Q: The target is a HIT family hydrolase from Bacillaceae: MFMDDCLGCRLAHKSEPVFIIYENNLISCILDHDPFGEGHVLILPKKHAEELTDLDEESAVAVFRAAQHLSTVIKRLYKPDGITLCQKRGIFNDLNHFHLHVIPRRQRQPFAAFFAEDAVLGNEETKRRLPLTQRELASALMLIQKES

The starting nanobody is: QVQLQESGGGLVQAGGSLRLSCAASGRTSGIFMMGWYRQAPGKEREFVATIFLTGATFYADSVKGRFTISRDNAKNTVYLQMNSLKPEDTAVYYCAADAVVGNAENTPNPYTIYWGQGTQVTVSS

The predicted pose of the binder on its target:
């Protein structure tokens, strides 16, 4: 199977236009192009995996360590009311490639729209801010390392 | 083009306080964070503190609890309040501003750092 046959693989390897905020040899962290809220991030393994059970141990650890760091910087930058981590499986995974959502939540923003099968969230202001959000998150991820 | 003007440096006794200011002028609309770095003689420039447009702050461990960064968005100015100063805080302090200078997807390097000329802080024992 060529990387061209999997959109998730192309996103993870930057073969499509993406708002990358972090990567290493195992994973890529990119902004969702149709974000639920400011700082909505996808964490993708670079190795093709369709489901959680396909992840090897190294990739699974890298995904969750990234989720920990992302949660820290999202809280400090955007002060959401909470953070939801989730993944969709099977017919509900539109990429056919494992990815973990890191979703900032607001108490007064209904979450049901995220689960709608054909939903385009259409948060145009958040979408317009993606280039700025990319730089903020990438910079904050680097700065938390310097706080050690 | 962004220009950064530092002020507030000087000589102070150990245990004393100073307040640094940095005013940004020019094409400031792309600035998303501003901060302070310092360089002691014979050493590499090191991170001190930064503040994001969102208000989020980050501090080097060596200054946490003693230094406070703040911002006046209306004036594009950041401040560094330095309390409980120690001789090891002696350095040239540089203001830095980080900016997005174009569309990320269409610009090969859409990110740039602007630096001030520096202001000397000397802490005597």
């Amino acid at each position: 199977m060529f990387m061209d046959d999997c959109l998730g693989c192309r996103l993870a390897h930057k073969s499509e236009p993406v708002f990358i905020i972090y990567e290493n040899n195992l994973i890529s962290c990119i902004l969702d192009h149709d974000p639920f809220g400011e700082g909505h991030v996808l964490i993708l393994p670079k190795k093709h995996a369709e489901e959680l059970t396909d992840l090897d141990e190294e990739s699974a650890v890298a995904v969750f360590r990234a989720a920990q760091h992302l949660s820290t910087v999202i809280k400090r930058l955007y002060k959401p009311d909470g953070i939801t981590l989730c993944q969709k499986r099977g017919i509900f995974n539109d990429l056919n490639h494992f990815h973990l959502h890191v979703i900032p939540r607001r108490q007064r923003q209904p979450f049901a729209a995220f689960f709608a099968e054909d939903a385009v969230l259409g948060n145009e202001e958040t979408k317009r801010r993606l280039p700025l959000t990319q730089r903020e998150l990438a910079s904050a991820l680097m700065l938390i390392q310097k706080e050690s | 083009q962004v220009q950064l003007q530092e002020s507030g440096g000087g000589l102070v006794q150990a245990g004393g306080s100073l307040r640094l200011s940095c005013a940004a002028s020019g094409r400031t609309s792309g600035i998303f964070m501003m901060g302070w770095y310092r360089q002691a003689p014979g050493k590499e420039r090191e991170f001190v503190a930064t503040i994001f447009l969102t208000g989020a702050t980050f501090y080097a461990d060596s200054v946490k609890g003693r230094f406070t960064i703040s911002r006046d968005n209306a004036k594009n100015t950041v401040y560094l309040q330095m309390n409980s100063l120690k001789p090891e805080d002696t350095a040239v302090y540089y203001c830095a501003a980080d900016a997005v200078v174009g569309n990320a997807e269409n610009t090969p390097n859409p990110y740039t750092i602007y630096w001030g000329q520096g202001t000397q802080v000397t802490v005597s024992s």

A: All structures and binding effects described here are predictions, not measurements.

Q: Numbering sequentially along each chain, what does changing the binder's phenylalanine 32 to glutamate do?

A: It is predicted to impair binding. In CDR1, Phe32 rests against the target's Leu132, Arg135 and Glu136. Glutamate gives up that packing and puts a negative charge near Glu136, which probably outweighs a new salt bridge between binder Asp98 and target Arg135.

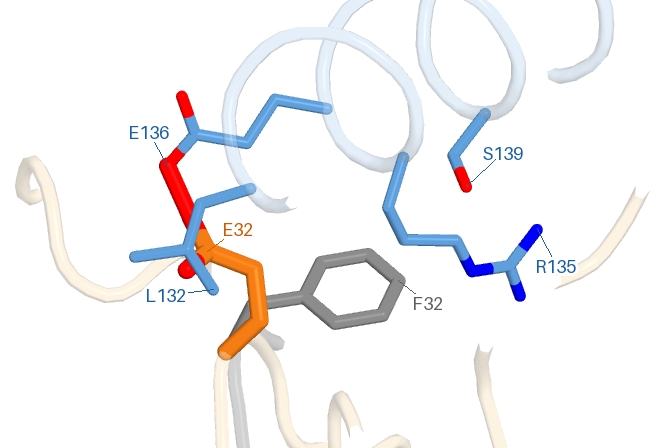
Phenylalanine 32 (gray) to glutamate (orange), with target Leu132, Arg135, Glu136 and Ser139 in blue. Each close-up shows one of several predicted models, with close polar atoms joined by dashes; the description keeps to bonds found in a majority of the models.

Q: What about threonine 54 to isoleucine with phenylalanine 58 to histidine, both in CDR2?

A: This variant scores far below the start. Thr54 normally hydrogen-bonds to the backbone of target Leu77, while Phe58 lies against target Arg76, Ala140, Leu143, Ile144 and Glu147. The model cannot place the variant reliably, and the two effects cannot be separated.

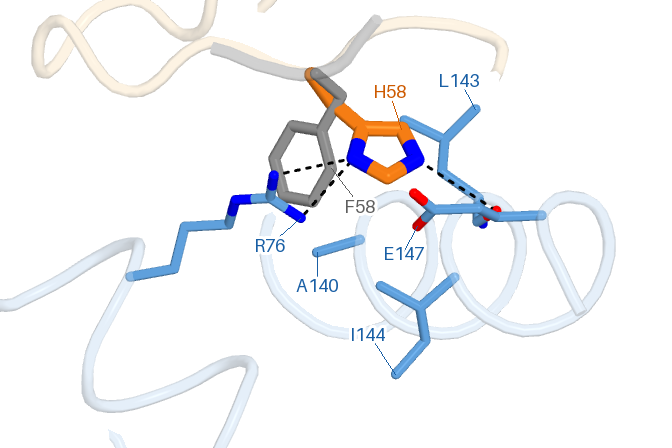
Phenylalanine 58 to histidine, with target Arg76, Ala140, Leu143, Ile144 and Glu147.

Q: And phenylalanine 58 to leucine alone?

A: The nanobody is far less likely to bind, by the model, and has no dependable pose. Leucine is still hydrophobic, so the target patch around Leu143 and Ile144 seems to need the size and flat shape of the ring too.

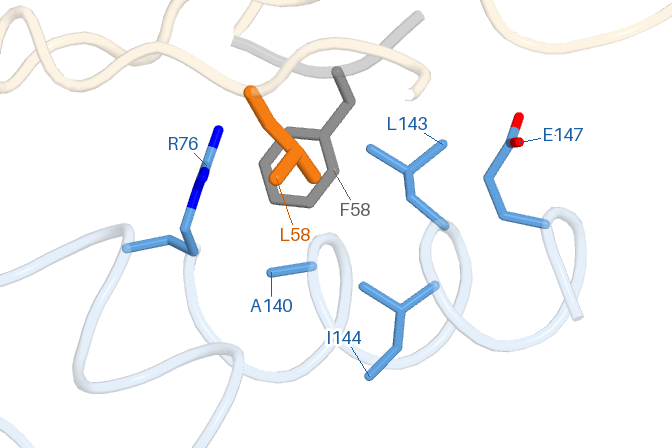
Phenylalanine 58 to leucine, beside target Ala140, Leu143 and Ile144.

Q: How does threonine 54 to serine fare?

A: It scores about level with the start, which remains the running best. Serine only grazes target Leu77, while binder Ala104 gains contact with target Pro131. The threonine's hydrogen bond appears dispensable.

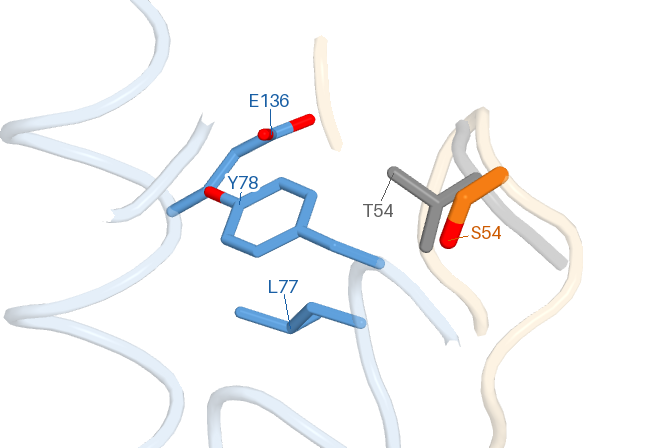
Threonine 54 to serine, near target Leu77, Tyr78 and Glu136.

Q: What comes of phenylalanine 58 to aspartate?

A: Predicted binding is greatly impaired, and no convincing complex emerges. A short, charged side chain probably cannot cover the largely nonpolar surface beneath the ring, and burying it would cost favorable contact with water.

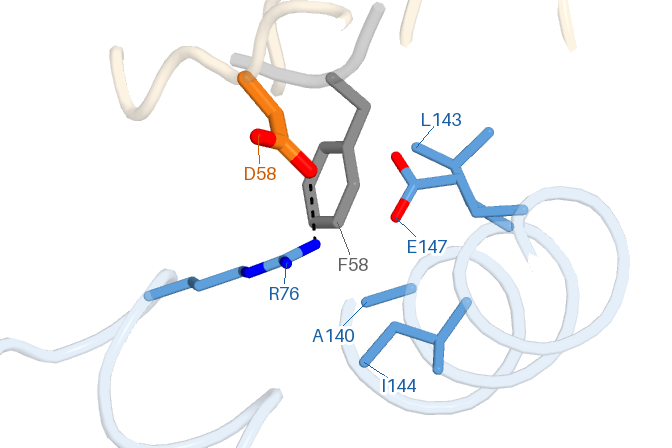
Phenylalanine 58 to aspartate, with target Arg76, Leu143 and Glu147.

Q: Suppose phenylalanine 58 to tyrosine comes with tyrosine 59 to asparagine?

A: The pair scores below the start. Tyr58 keeps the ring's contacts, but Asn59 loses the backbone hydrogen bond to target Glu147. Binder Pro110 also leaves target Arg135, while binder Ala104 meets target Pro131. Either the added hydroxyl or the change at 59 could be responsible.

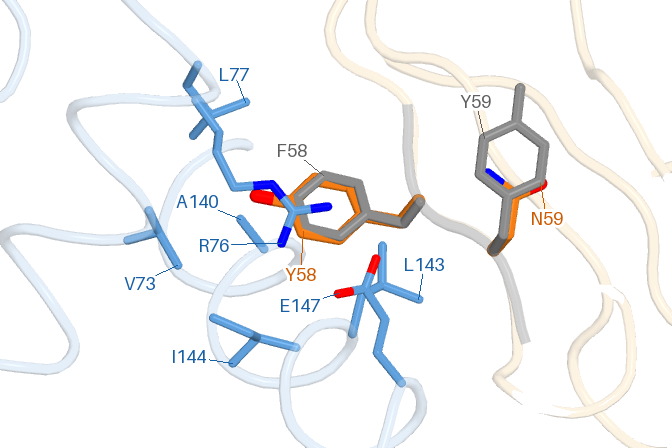
Phenylalanine 58 to tyrosine and tyrosine 59 to asparagine, with target Arg76, Leu143, Ile144 and Glu147.

Q: What about threonine 54 to tryptophan plus threonine 57 to asparagine?

A: Binding becomes much less likely, by the model. These CDR2 threonines form hydrogen bonds with the target, Thr54 to the Leu77 backbone and Thr57 through its own backbone to Arg76. Tryptophan may crowd this close approach, but with paired substitutions and no trustworthy pose, that is conjecture.

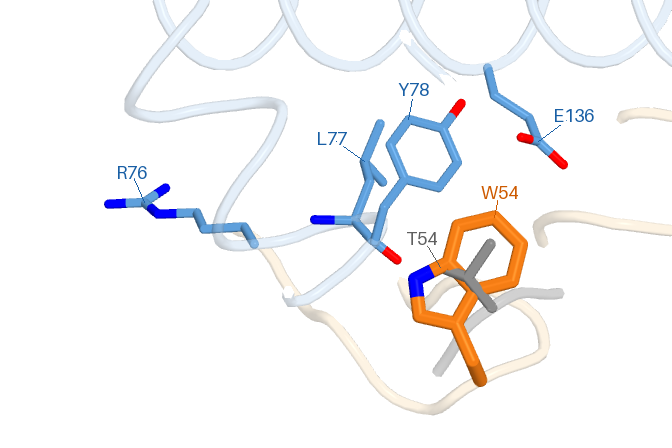
Threonine 54 to tryptophan, near target Arg76, Leu77, Tyr78 and Glu136.

Q: Does threonine 50 to asparagine matter?

A: Predicted binding is essentially unchanged, so the substitution is not kept. Asparagine preserves this CDR2 position's contact with target Leu143, although binder Met33 loses its own. A modest polar side chain apparently fits here.

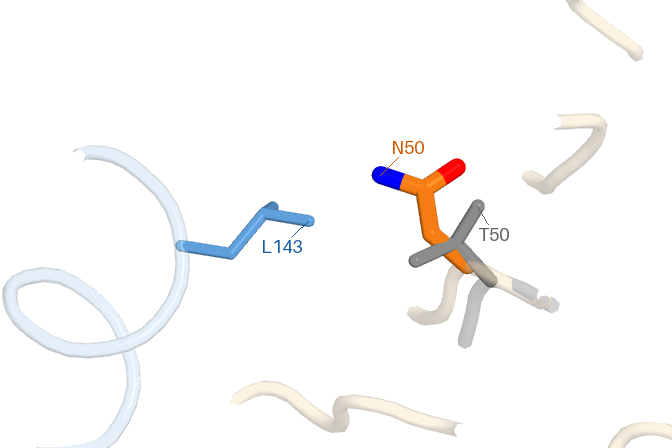
Threonine 50 to asparagine, beside target Leu143.

Q: And threonine 50 to leucine with tyrosine 59 to aspartate?

A: This variant falls far below the start, with no reliable placement. Leucine might fit poorly where Thr50 meets target Leu143, or aspartate might repel target Glu147, the partner of Tyr59's backbone. Neither cause is isolated.

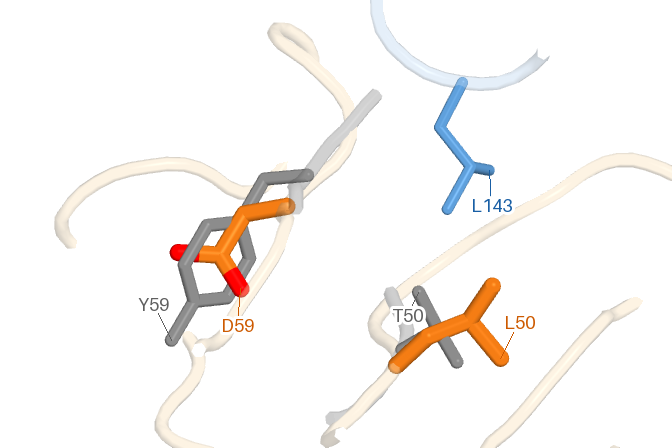
Threonine 50 to leucine and tyrosine 59 to aspartate, with target Leu143.

Q: In CDR3, what does valine 100 to leucine do?

A: It is predicted to improve binding and becomes the running best. Val100 touches target Arg135, whereas Leu100 has no lasting contact. Binder Asp98 now forms a salt bridge with Arg135, while binder Met33 and Pro110 lose contact with target Leu143 and Arg135, respectively. The bridge may help, but the same shifts accompany Glu32, so the contacts explain the gain only partly.

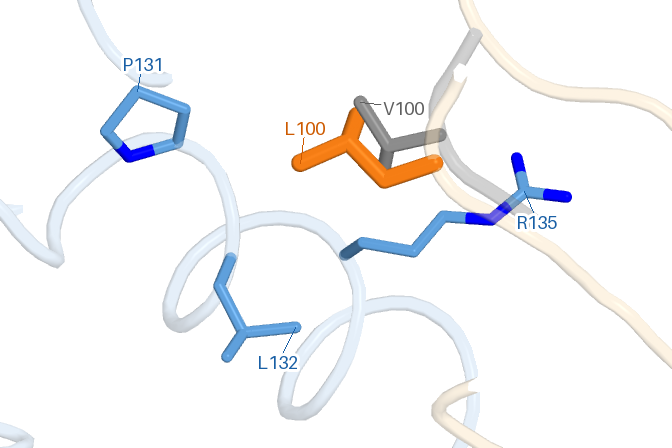
Valine 100 to leucine, near target Pro131, Leu132 and Arg135.

Q: With Leu100 in place, what about phenylalanine 58 to threonine and aspartate 98 to serine?

A: Together they score far below the running best, leaving the pose uncertain. They remove both the ring covering target Leu143 and Ile144 and the charge paired with target Arg135. Earlier variants suggest that losing the ring could suffice, but serine's share is unknown.

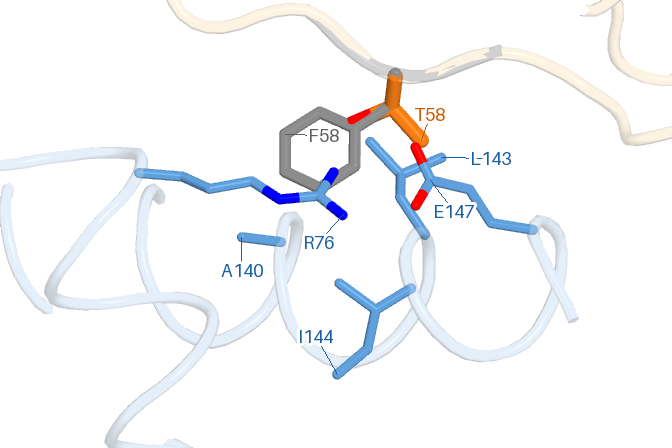
Phenylalanine 58 to threonine, overlaid on the earlier design's pose, with target Arg76, Leu143 and Ile144.

Q: How about threonine 50 to valine with phenylalanine 58 to valine?

A: The model finds binding far less likely. Val50 still meets target Leu143, but Val58 reaches only Leu143 and Ile144. Binder Phe47, Phe52 and Tyr59 lose their respective links to target Lys146, Leu143 and Glu147. The smaller residue at 58 may loosen the whole patch, despite a new hydrogen bond from binder Tyr111 to target Gln134.

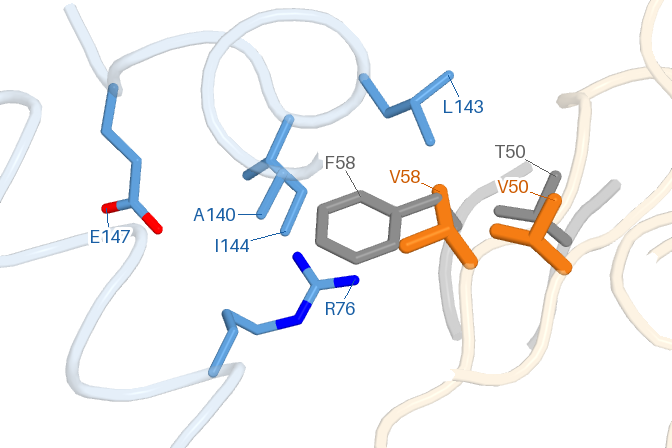
Threonine 50 to valine and phenylalanine 58 to valine, with target Ala140, Leu143 and Ile144.

Q: What does asparagine 103 to aspartate change?

A: It scores about the same as the running best and is not carried forward. Neither side chain at this CDR3 position engages the target consistently, which probably explains why the added charge matters so little.

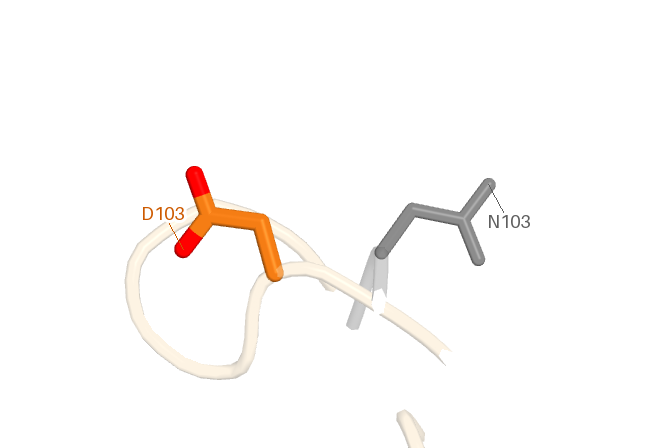
Asparagine 103 to aspartate, with no target residue near enough to draw.

Q: Back in CDR2, what about phenylalanine 52 to methionine?

A: This is predicted to impair binding. Phe52 spans target Leu77, Glu136, Ser139, Ala140 and Leu143, whereas methionine retains only Leu77 and Glu136. Binder Asp98 also loses its salt bridge. A flexible chain seems to fill this space less well than a broad ring.

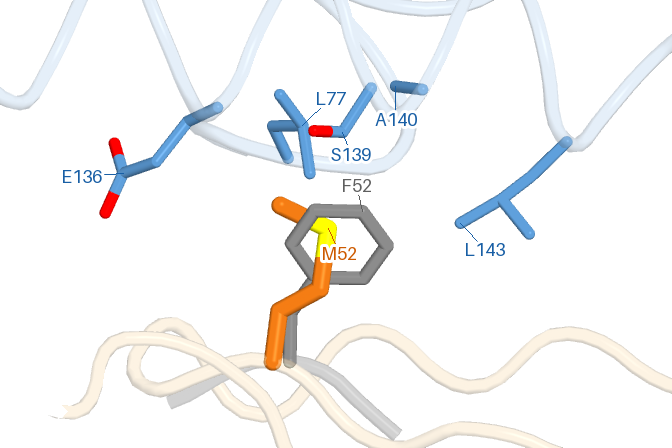
Phenylalanine 52 to methionine, among target Leu77, Glu136, Ser139, Ala140 and Leu143.

Q: And phenylalanine 52 to asparagine?

A: That scores far below the running best, without a credible bound structure. Small and polar, asparagine presumably lacks even the partial hydrophobic cover that methionine offers.

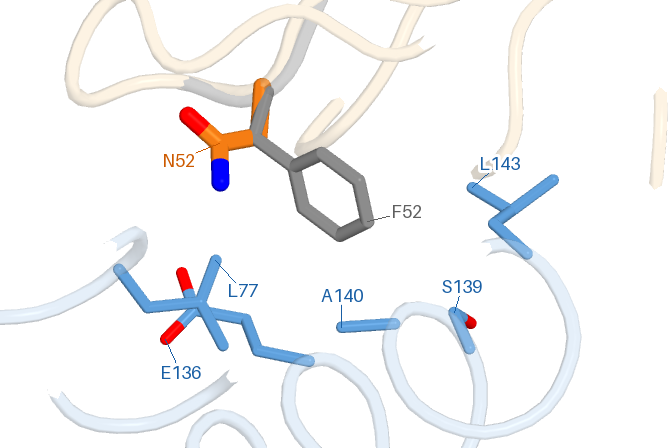
Phenylalanine 52 to asparagine, overlaid on the earlier design's pose, with target Leu77, Ala140 and Leu143.

Q: What happens with alanine 56 to aspartate?

A: Predicted binding suffers badly, and the model settles on no clear pose. In CDR2, Ala56 tucks against target Arg76 and Leu77. Although a nearby arginine might attract aspartate, the spot is probably too tight or too shielded from water for it.

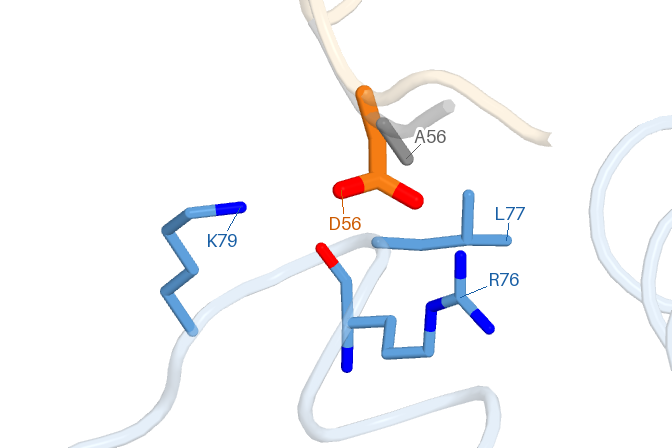
Alanine 56 to aspartate, near target Arg76, Leu77 and Lys79.

Q: How does aspartate 98 to lysine fare alongside leucine 100 to tryptophan?

A: The variant is much less likely to bind, by the model. Lys98 loses the salt bridge to target Arg135 and merely brushes target Ser139. Trp100 leans on Arg135, binder Tyr111 leaves it, and the nanobody shifts, its Asn106 hydrogen-bonding to the backbones of target Lys14 and Val18. Charge reversal near arginine is a plausible cause, though tryptophan's bulk may contribute.

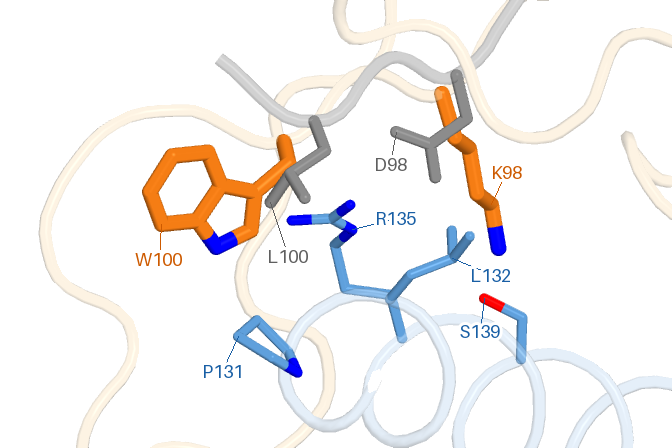
Aspartate 98 to lysine and leucine 100 to tryptophan, with target Pro131, Leu132, Arg135 and Ser139.

Q: What about leucine 53 to arginine in CDR2, with tyrosine 111 to aspartate in CDR3?

A: This variant scores above the running best and replaces it. Leu53 has no stable target contact, but Arg53 forms salt bridges with target Glu38 and Glu136 and lies along Leu132 and Glu136, despite the like charge of target Arg129 nearby. Asp111 gives up the tyrosine's contact with target Arg135. Binder Asn106 gains a hydrogen bond to the backbone of target Val18, and binder Pro108 meets target Ile20. The salt bridges are an appealing explanation, but neither substitution is assessed alone.

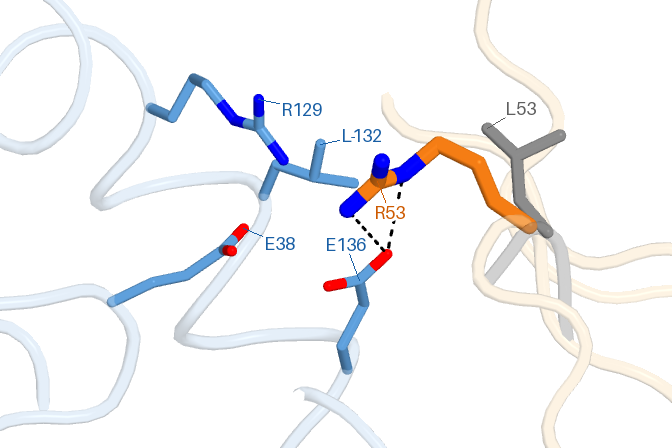
Leucine 53 to arginine, with target Glu38, Arg129, Leu132 and Glu136.

Q: Which design is best overall?

A: It combines leucine 53 to arginine, valine 100 to leucine and tyrosine 111 to aspartate: QVQLQESGGGLVQAGGSLRLSCAASGRTSGIFMMGWYRQAPGKEREFVATIFRTGATFYADSVKGRFTISRDNAKNTVYLQMNSLKPEDTAVYYCAADALVGNAENTPNPDTIYWGQGTQVTVSS

It scores far above the start, with a confidently modelled interface in which Leu100 now rests on target Pro131 and Leu132.

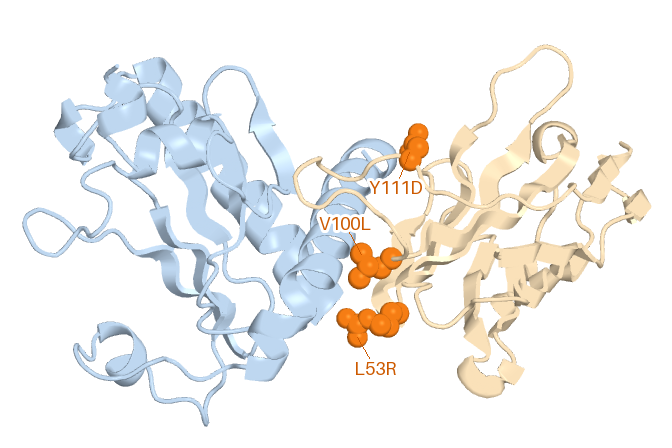
The whole final complex, target pale blue and binder pale orange, with the substituted side chains as orange spheres.

Q: What does this target want from a binder?

A: The predictions favor phenylalanines at binder positions 52 and 58, covering the helical surface around target Leu77, Ala140, Leu143 and Ile144, with Phe32 against target Leu132. Around that core they favor complementary charges: Asp98 facing target Arg135, and Arg53 facing target Glu38 and Glu136, though Arg53 is supported only together with Asp111. Leucine is preferred over valine at 100.

On the binder, Asn50, Ser54 and Asp103 are tolerated without gain. The predictions argue against smaller or nonaromatic side chains at 52 and 58, acidic ones at 32, 56 and 58, and Lys98 combined with Trp100.